Substitutions in a nanobody against a Bifidobacterium ParB/RepB/Spo0J family partition protein

Target sequence: MSNYQSDQIKLINTSLIDPHPDNPRKQIGDVTDLAASIKANGLLSPLSVVPHGQRYRVIAGHRRLAACKQAGTGAVPCFVLDLDPLQQLEAMVTENCQREQLTTMEEADAIQG

Starting nanobody, numbered sequentially along its chain: EVQLVESGGGLVQAGDSLRLSCTASGRTSSIIGTAWFRQAPGKEREFVSVISSDEGYTDYADSVRGRFSISADSAKNTVYLQMNSLKPEDTAVYYCAVKLPNKRGKLTRPSAYSHWGQGTQVTVSS

The predicted pose of the binder on its target:
């Protein structure tokens, strides 16, 4: 289960934020439309990250990170989480499962419609 | 419940320097960034500079880059704007603003900020 309660939300330079190397989903896809939206409106949903040395790793928001970098965004709001490596993997898996479930429900709704 | 007080404005000649201060009080632990905006007569409020509360990120409008420097003293809950090589075009009321986590949008837009000071006048004579 993802924990969005953190010690604080911080503005973090996207240049210090990396995709998580153990992210179970390796496909980011085309982020061109998302990047255009972020360039126009800023990042509206904070990323979830964990510290790693002087840098940060994404737990939730890999597509948004890629879009921010494509848009040339500087700092973005981030939830900074305190998770050990197993908790990080569990959080990424939980986020991916929740997204998969929403997509399936959206497809079912469209078929009914 | 965040209050901001700007100070340090005044009348100076072109080429002079000024340092503005923005001191925050109240529930300051939730502040994640502080910015300066300015508004010249008849113009819209425009972005000048921003600093993240951990001081790891700063940015500047192109018109002031290289002349202005933003910094913070967290022990005093104060953010400074050092303005060097001032020009008549810098004449404006300068406002500090703080960003709380619930405000969204681009850091260069006033809508990204939750609380504003009353402003301090900077006048640069030619």

All structures and binding outcomes here are computed predictions about the interface, untested by experiment.

1. Problem: What do P101R and G105N, both in CDR3, do to the starting design? Solution: The variant is predicted to bind far worse. Pro101 rests against target Ile9, and Gly105 grazes target Asn41, Gly42 and Leu44. Larger side chains may crowd these sites or reshape the loop, but the variant cannot be placed reliably. The start remains the best design so far.

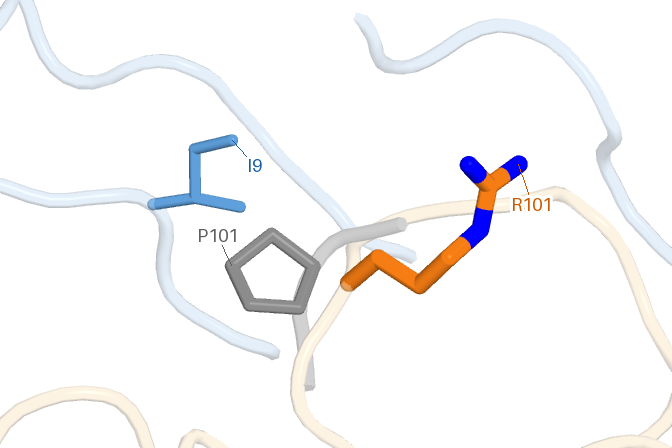
P101R overlaid on the earlier pose near target Ile9, with the old side chain gray, the new one orange and target residues blue. Each close-up shows one of several predicted models, with close polar atoms joined by dashes; the text follows the consensus of the predictions, so the two can differ.

2. Problem: How does D54N in CDR2 fare with G105S in CDR3? Solution: Predicted binding is worse, and neither is kept. Asp54 forms a salt bridge with target Lys10, which neutral asparagine cannot reproduce. That may explain the decline, although the new pose is uncertain and Ser105 could contribute.

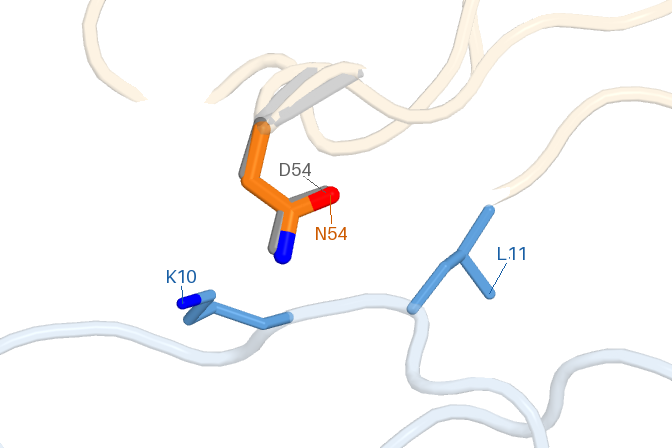
D54N overlaid on the earlier pose, beside target Lys10 and Leu11.

3. Problem: What happens when CDR3 takes R104F and L107V? Solution: The pair is predicted to bind far worse and is dropped. Arg104 lies against target Leu44, and Leu107 against target Leu11. Valine may be too short to preserve the latter contact, but no dependable complex emerges and either substitution could be responsible.

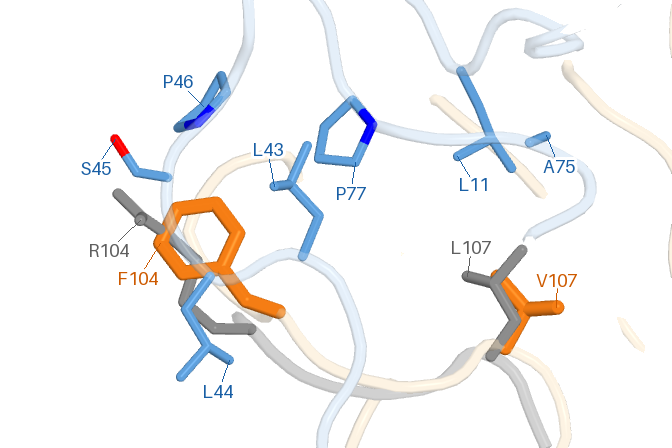
R104F and L107V with target residues including Leu11 and Leu44.

4. Problem: What is the effect of I32V alone, in CDR1? Solution: The nanobody is predicted to bind far worse, so Ile32 stays. It contacts the hydrophobic target residues Ile9 and Leu11, whereas the valine variant has no clear placement. Valine is just one carbon smaller, suggesting that this patch needs nonpolar bulk.

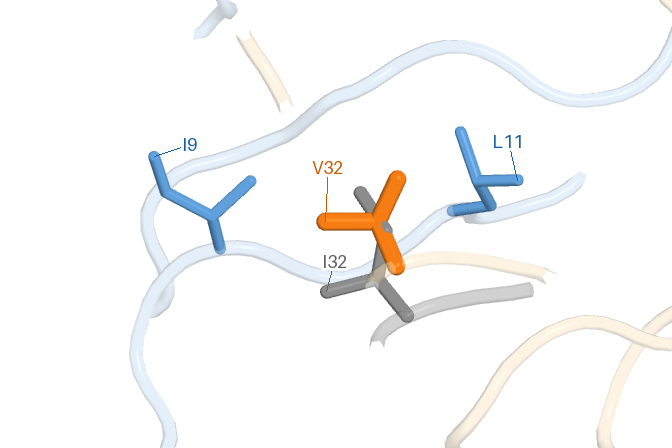
I32V beside target Ile9 and Leu11.

5. Problem: How do G33I in CDR1 and R109K in CDR3 affect the design? Solution: Predicted to bind far worse, this variant is set aside. Gly33 only brushes target Leu11, as Arg109 does target Ala40. Isoleucine might not fit in glycine's space, but these faint contacts and an unresolved new pose leave the cause open.

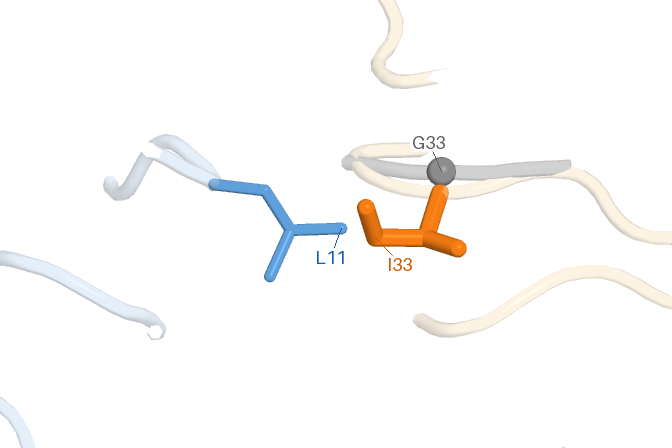
G33I overlaid on the earlier pose, near target Leu11.

6. Problem: What follows from Y57L in CDR2? Solution: Binding is predicted to be far worse, and tyrosine is retained. Tyr57 lies against target Asn13, Gly74 and Ala75; with leucine, the complex is uncertain. A flat ring with a polar tip probably suits this partly polar surface better than a branched aliphatic chain.

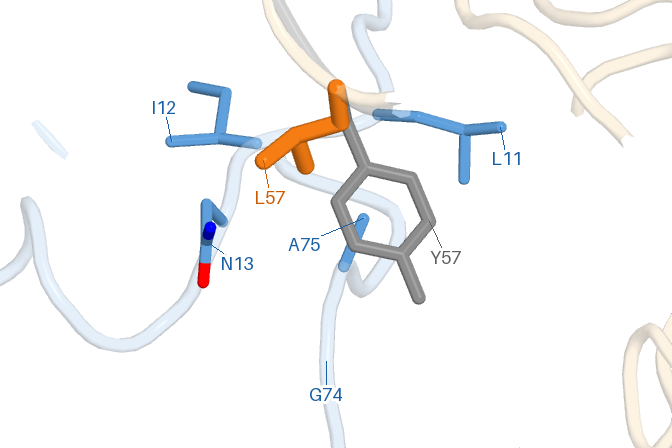
Y57L overlaid on the earlier pose, by target Asn13, Gly74 and Ala75.

7. Problem: What if D54Y in CDR2 accompanies L107K in CDR3? Solution: The result is predicted to bind far worse and is discarded. It gives up the salt bridge to target Lys10 and puts a charge where leucine meets target Leu11. Either could be costly, and no trustworthy pose distinguishes them.

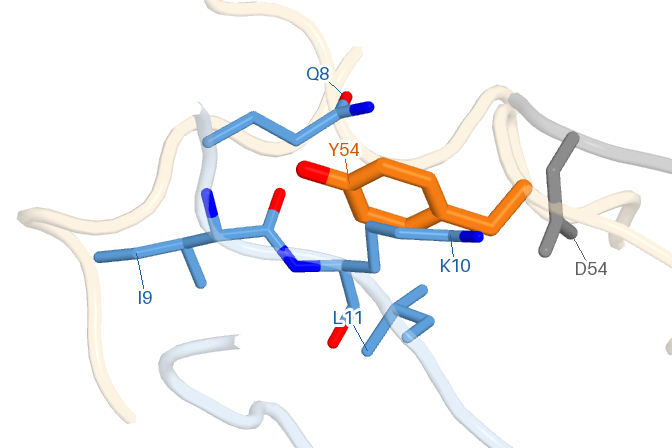
D54Y overlaid on the earlier pose, near target Ile9, Lys10 and Leu11.

8. Problem: How does CDR2 respond to S52Y and D54V? Solution: With both, the nanobody is predicted to bind far worse, so neither carries forward. Small Ser52 sits against target Leu11, where tyrosine may be too bulky, and Val54 cannot pair with the charge of target Lys10. The new contacts cannot be assigned.

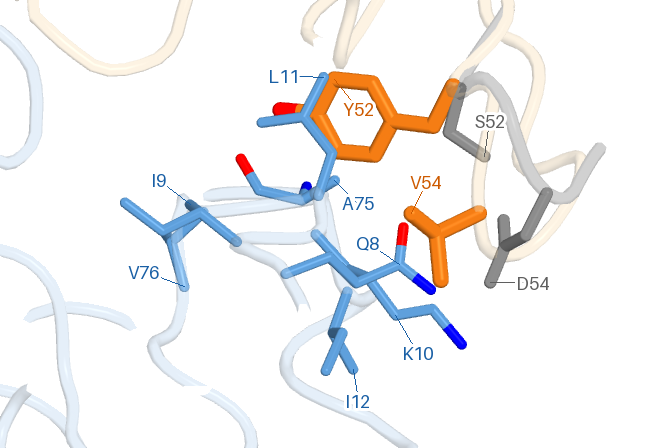
S52Y and D54V overlaid on the earlier pose, around target Lys10 and Leu11.

9. Problem: What comes of I32F in CDR1 with R104Y in CDR3? Solution: This variant is predicted to bind better and becomes the best design so far. Phe32 keeps the contacts with target Ile9 and Leu11 and adds Lys10 and Pro77. Tyr104 retains target Leu44 and also reaches Ile9, Pro46 and Pro77. Binder Gly105 gains a backbone-to-backbone hydrogen bond with target Leu43. The rings plausibly cover this largely hydrophobic surface more fully, though neither can be credited alone.

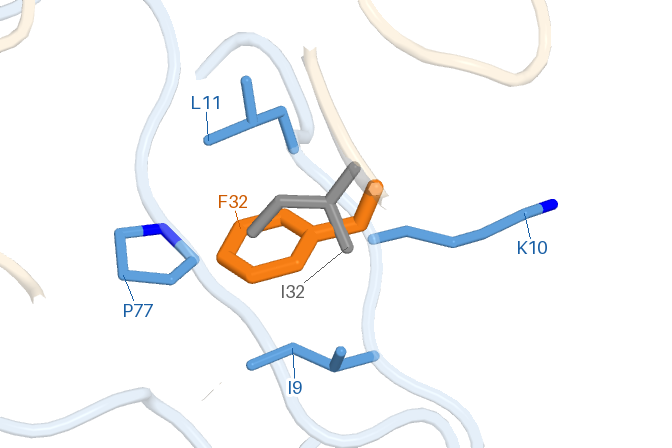
I32F among target Ile9, Lys10, Leu11 and Pro77.

10. Problem: How does F32I in CDR1, with S114G in CDR3, compare with the best design so far? Solution: It is predicted to bind worse and is not kept. Ile32 reaches only target Ile9 and Leu11, and the Gly105 bond to target Leu43 disappears. Binder position 114 makes no lasting contact in either form, so the lost ring is the likelier cause, although it is not isolated.

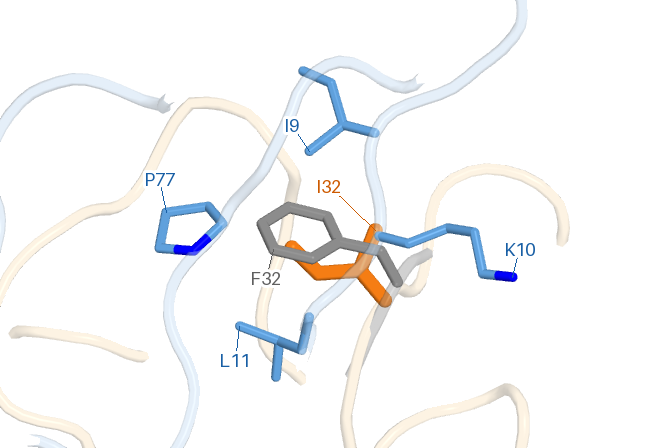
F32I among target Ile9, Lys10, Leu11 and Pro77.

11. Problem: What do P101F and G105A do in CDR3? Solution: They make predicted binding far worse and are dropped. Pro101 meets target Ile9 and Gly105 bonds to target Leu43, while the variant finds no convincing arrangement. As in variant 1, the loop may depend on proline's rigidity, glycine's backbone freedom, or both.

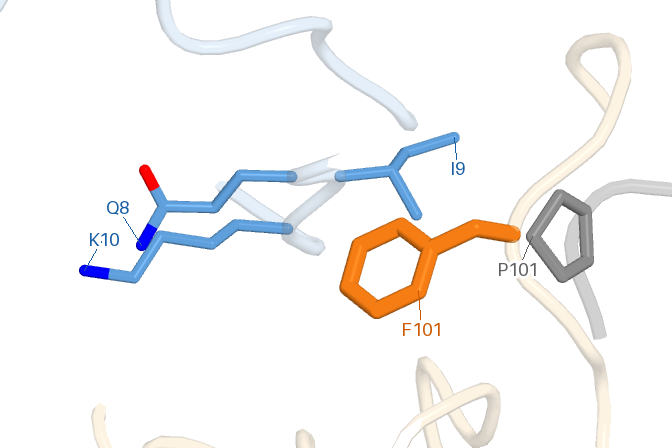
P101F overlaid on the earlier pose, near target Gln8, Ile9 and Lys10.

12. Problem: How does L107N in CDR3 fare alone? Solution: The variant is predicted to bind far worse, so leucine stays. Leu107 makes a hydrophobic contact with target Leu11, and a polar amide leaves the pose undefined. Together with the valine and lysine variants, this suggests a need for leucine's reach and nonpolar character.

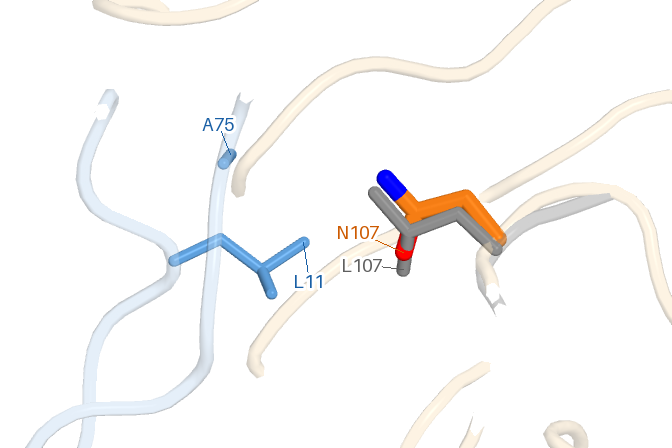
L107N overlaid on the earlier pose, beside target Leu11 and Ala75.

13. Problem: What does K99V in CDR3 change? Solution: Far worse binding is predicted, and valine is rejected. Lys99 leans on target Leu11, presumably through its hydrocarbon stem. Valine is shorter and branches next to the backbone, which might disturb packing or loop shape; no reliable structure shows which.

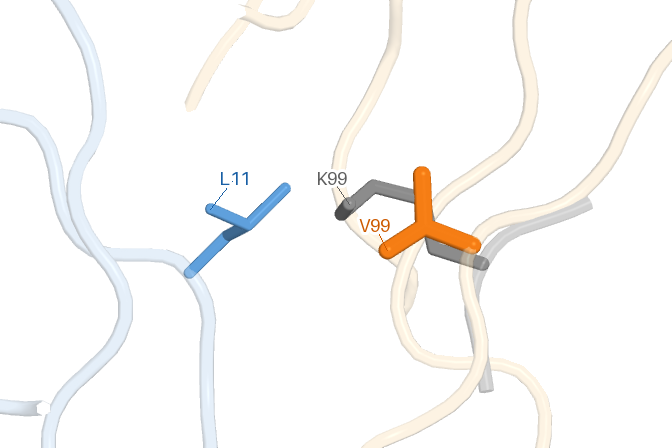
K99V beside target Leu11.

14. Problem: What is the outcome of G56S in CDR2? Solution: The nanobody is predicted to bind better, and Ser56 joins the best design so far. Gly56 has no persistent target contact, and serine only skims target Leu11. So light a touch hardly explains the gain; serine may instead steady the loop.

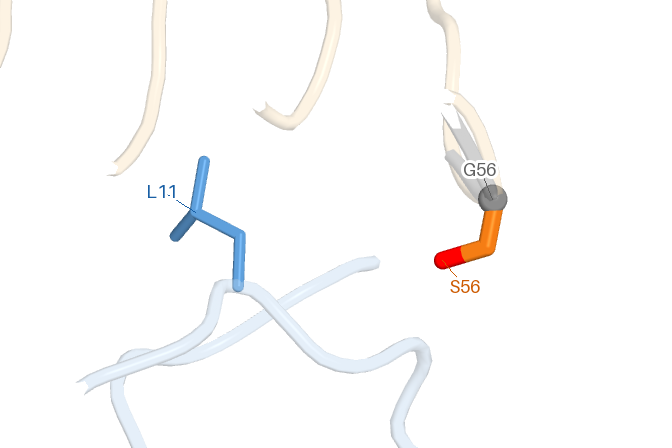
G56S beside target Leu11.

15. Problem: What happens with F32D in CDR1 and L107W in CDR3? Solution: This combination is predicted to bind far worse and is discarded. Aspartate puts a charge where Phe32 covers target Ile9, Lys10, Leu11 and Pro77, a mostly nonpolar patch. Tryptophan may overfill the space Leu107 occupies beside target Leu11. Without a settled pose, both explanations are tentative.

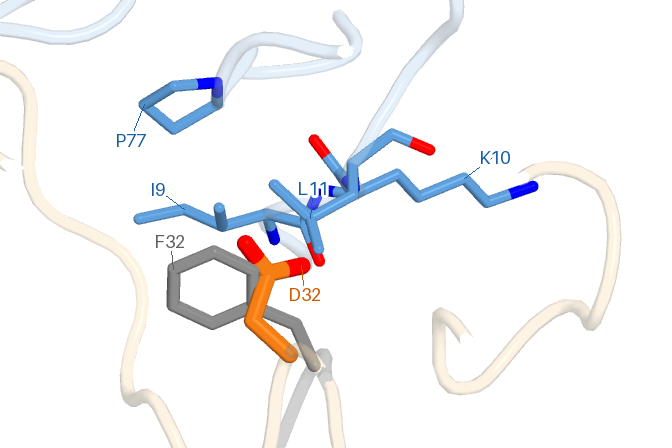
F32D overlaid on the earlier pose, among target Ile9, Lys10, Leu11 and Pro77.

16. Problem: How do K106P and Y113W in CDR3 perform? Solution: The pair is predicted to bind worse and is left behind. Lys106 hydrogen-bonds to the backbone of target Lys39 and, through its own backbone, to that of target Asn41. Proline, which lacks a backbone NH, touches target Asn41 and Gly42 but makes neither bond. The Gly105 bond to target Leu43 also goes. Binder position 113 has no stable contact before or after, so proline is the more plausible cause.

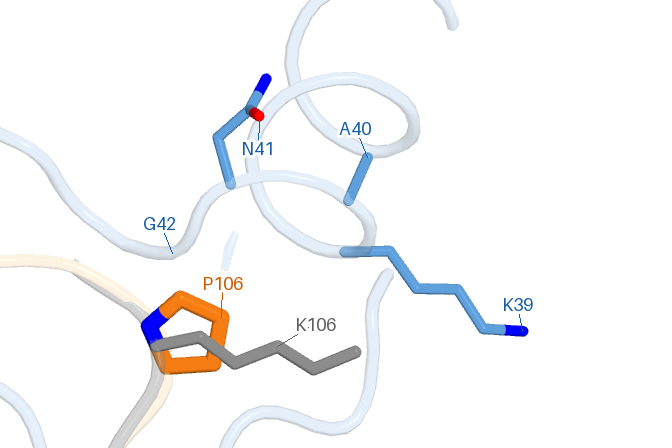
K106P along target Lys39, Ala40, Asn41 and Gly42.

17. Problem: What results from Y57W in CDR2 with Y104F in CDR3? Solution: Predicted binding is far worse, so both tyrosines remain. Tyr57 meets target Asn13, Gly74 and Ala75, and Tyr104 meets target Ile9, Leu44, Pro46 and Pro77. The variant's placement is doubtful, and either the larger ring at 57 or the missing hydroxyl at 104 could matter.

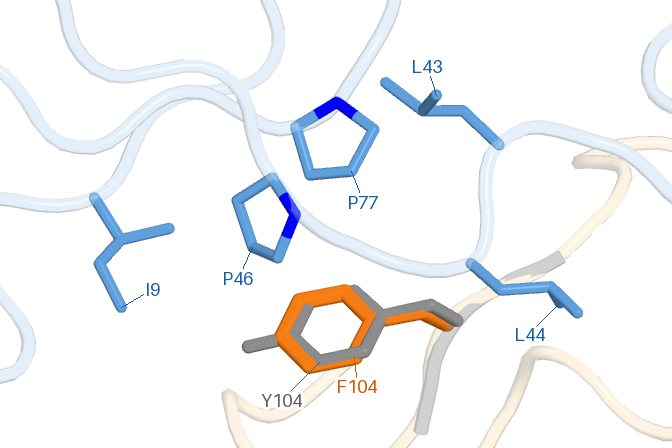
Y104F among target Ile9, Leu44, Pro46 and Pro77.

18. Problem: What do K99L and A112T do in CDR3? Solution: The variant is predicted to bind better, and both are kept. Leu99 touches target Leu11 more lightly than lysine does, binder position 112 has no regular contact either way, and the Gly105 bond to target Leu43 is lost. These contacts do not explain the gain, but neither that bond nor a charge at 99 appears essential.

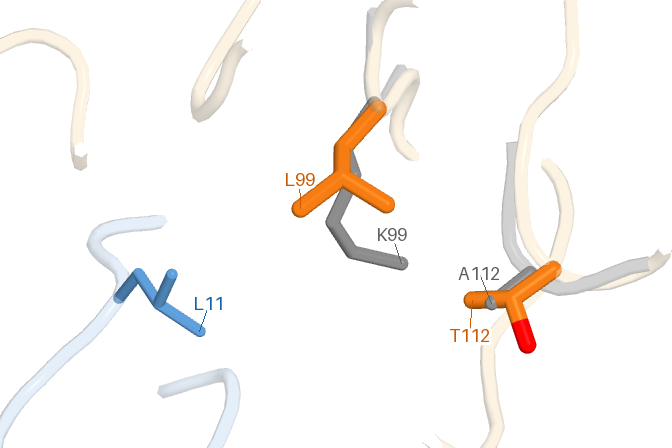
K99L and A112T with target Leu11.

The overall best design carries I32F, G56S, K99L, R104Y and A112T. It has a confidently modelled interface and is predicted to bind far better than the start.

Final sequence: EVQLVESGGGLVQAGDSLRLSCTASGRTSSIFGTAWFRQAPGKEREFVSVISSDESYTDYADSVRGRFSISADSAKNTVYLQMNSLKPEDTAVYYCAVLLPNKYGKLTRPSTYSHWGQGTQVTVSS

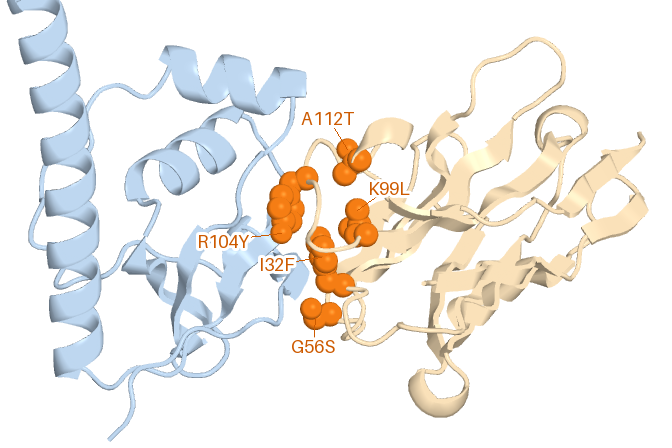
The final complex, with the target pale blue, the binder pale orange and side chains that differ from the start as orange spheres.

For this target, the predictions favor covering the hydrophobic surface formed by its Ile9, Leu11, Leu44, Pro46 and Pro77. The binder does so with aromatic Phe32 and Tyr104, nonpolar Pro101 and Leu107, and small Ser52. Around that patch, they favor acidic Asp54 opposite target Lys10, and Tyr57 against target Asn13, Gly74 and Ala75. Hydrogen bonds to the target's backbone complete the modelled interface, from Lys106 to target Lys39 and Asn41, and from Arg109 to target Ala40. Binder Ser56 and the Leu99 and Thr112 pair are also favored, for reasons the contacts leave unclear.

In the binder, the predictions argue directly against valine at 32 or 99, leucine at 57 and asparagine at 107. Paired substitutions suggest, less certainly, avoiding a charge at 32 or 107, bulk at 33 or 52, loss of the acid at 54, proline at 106, and replacement of Pro101 or Gly105.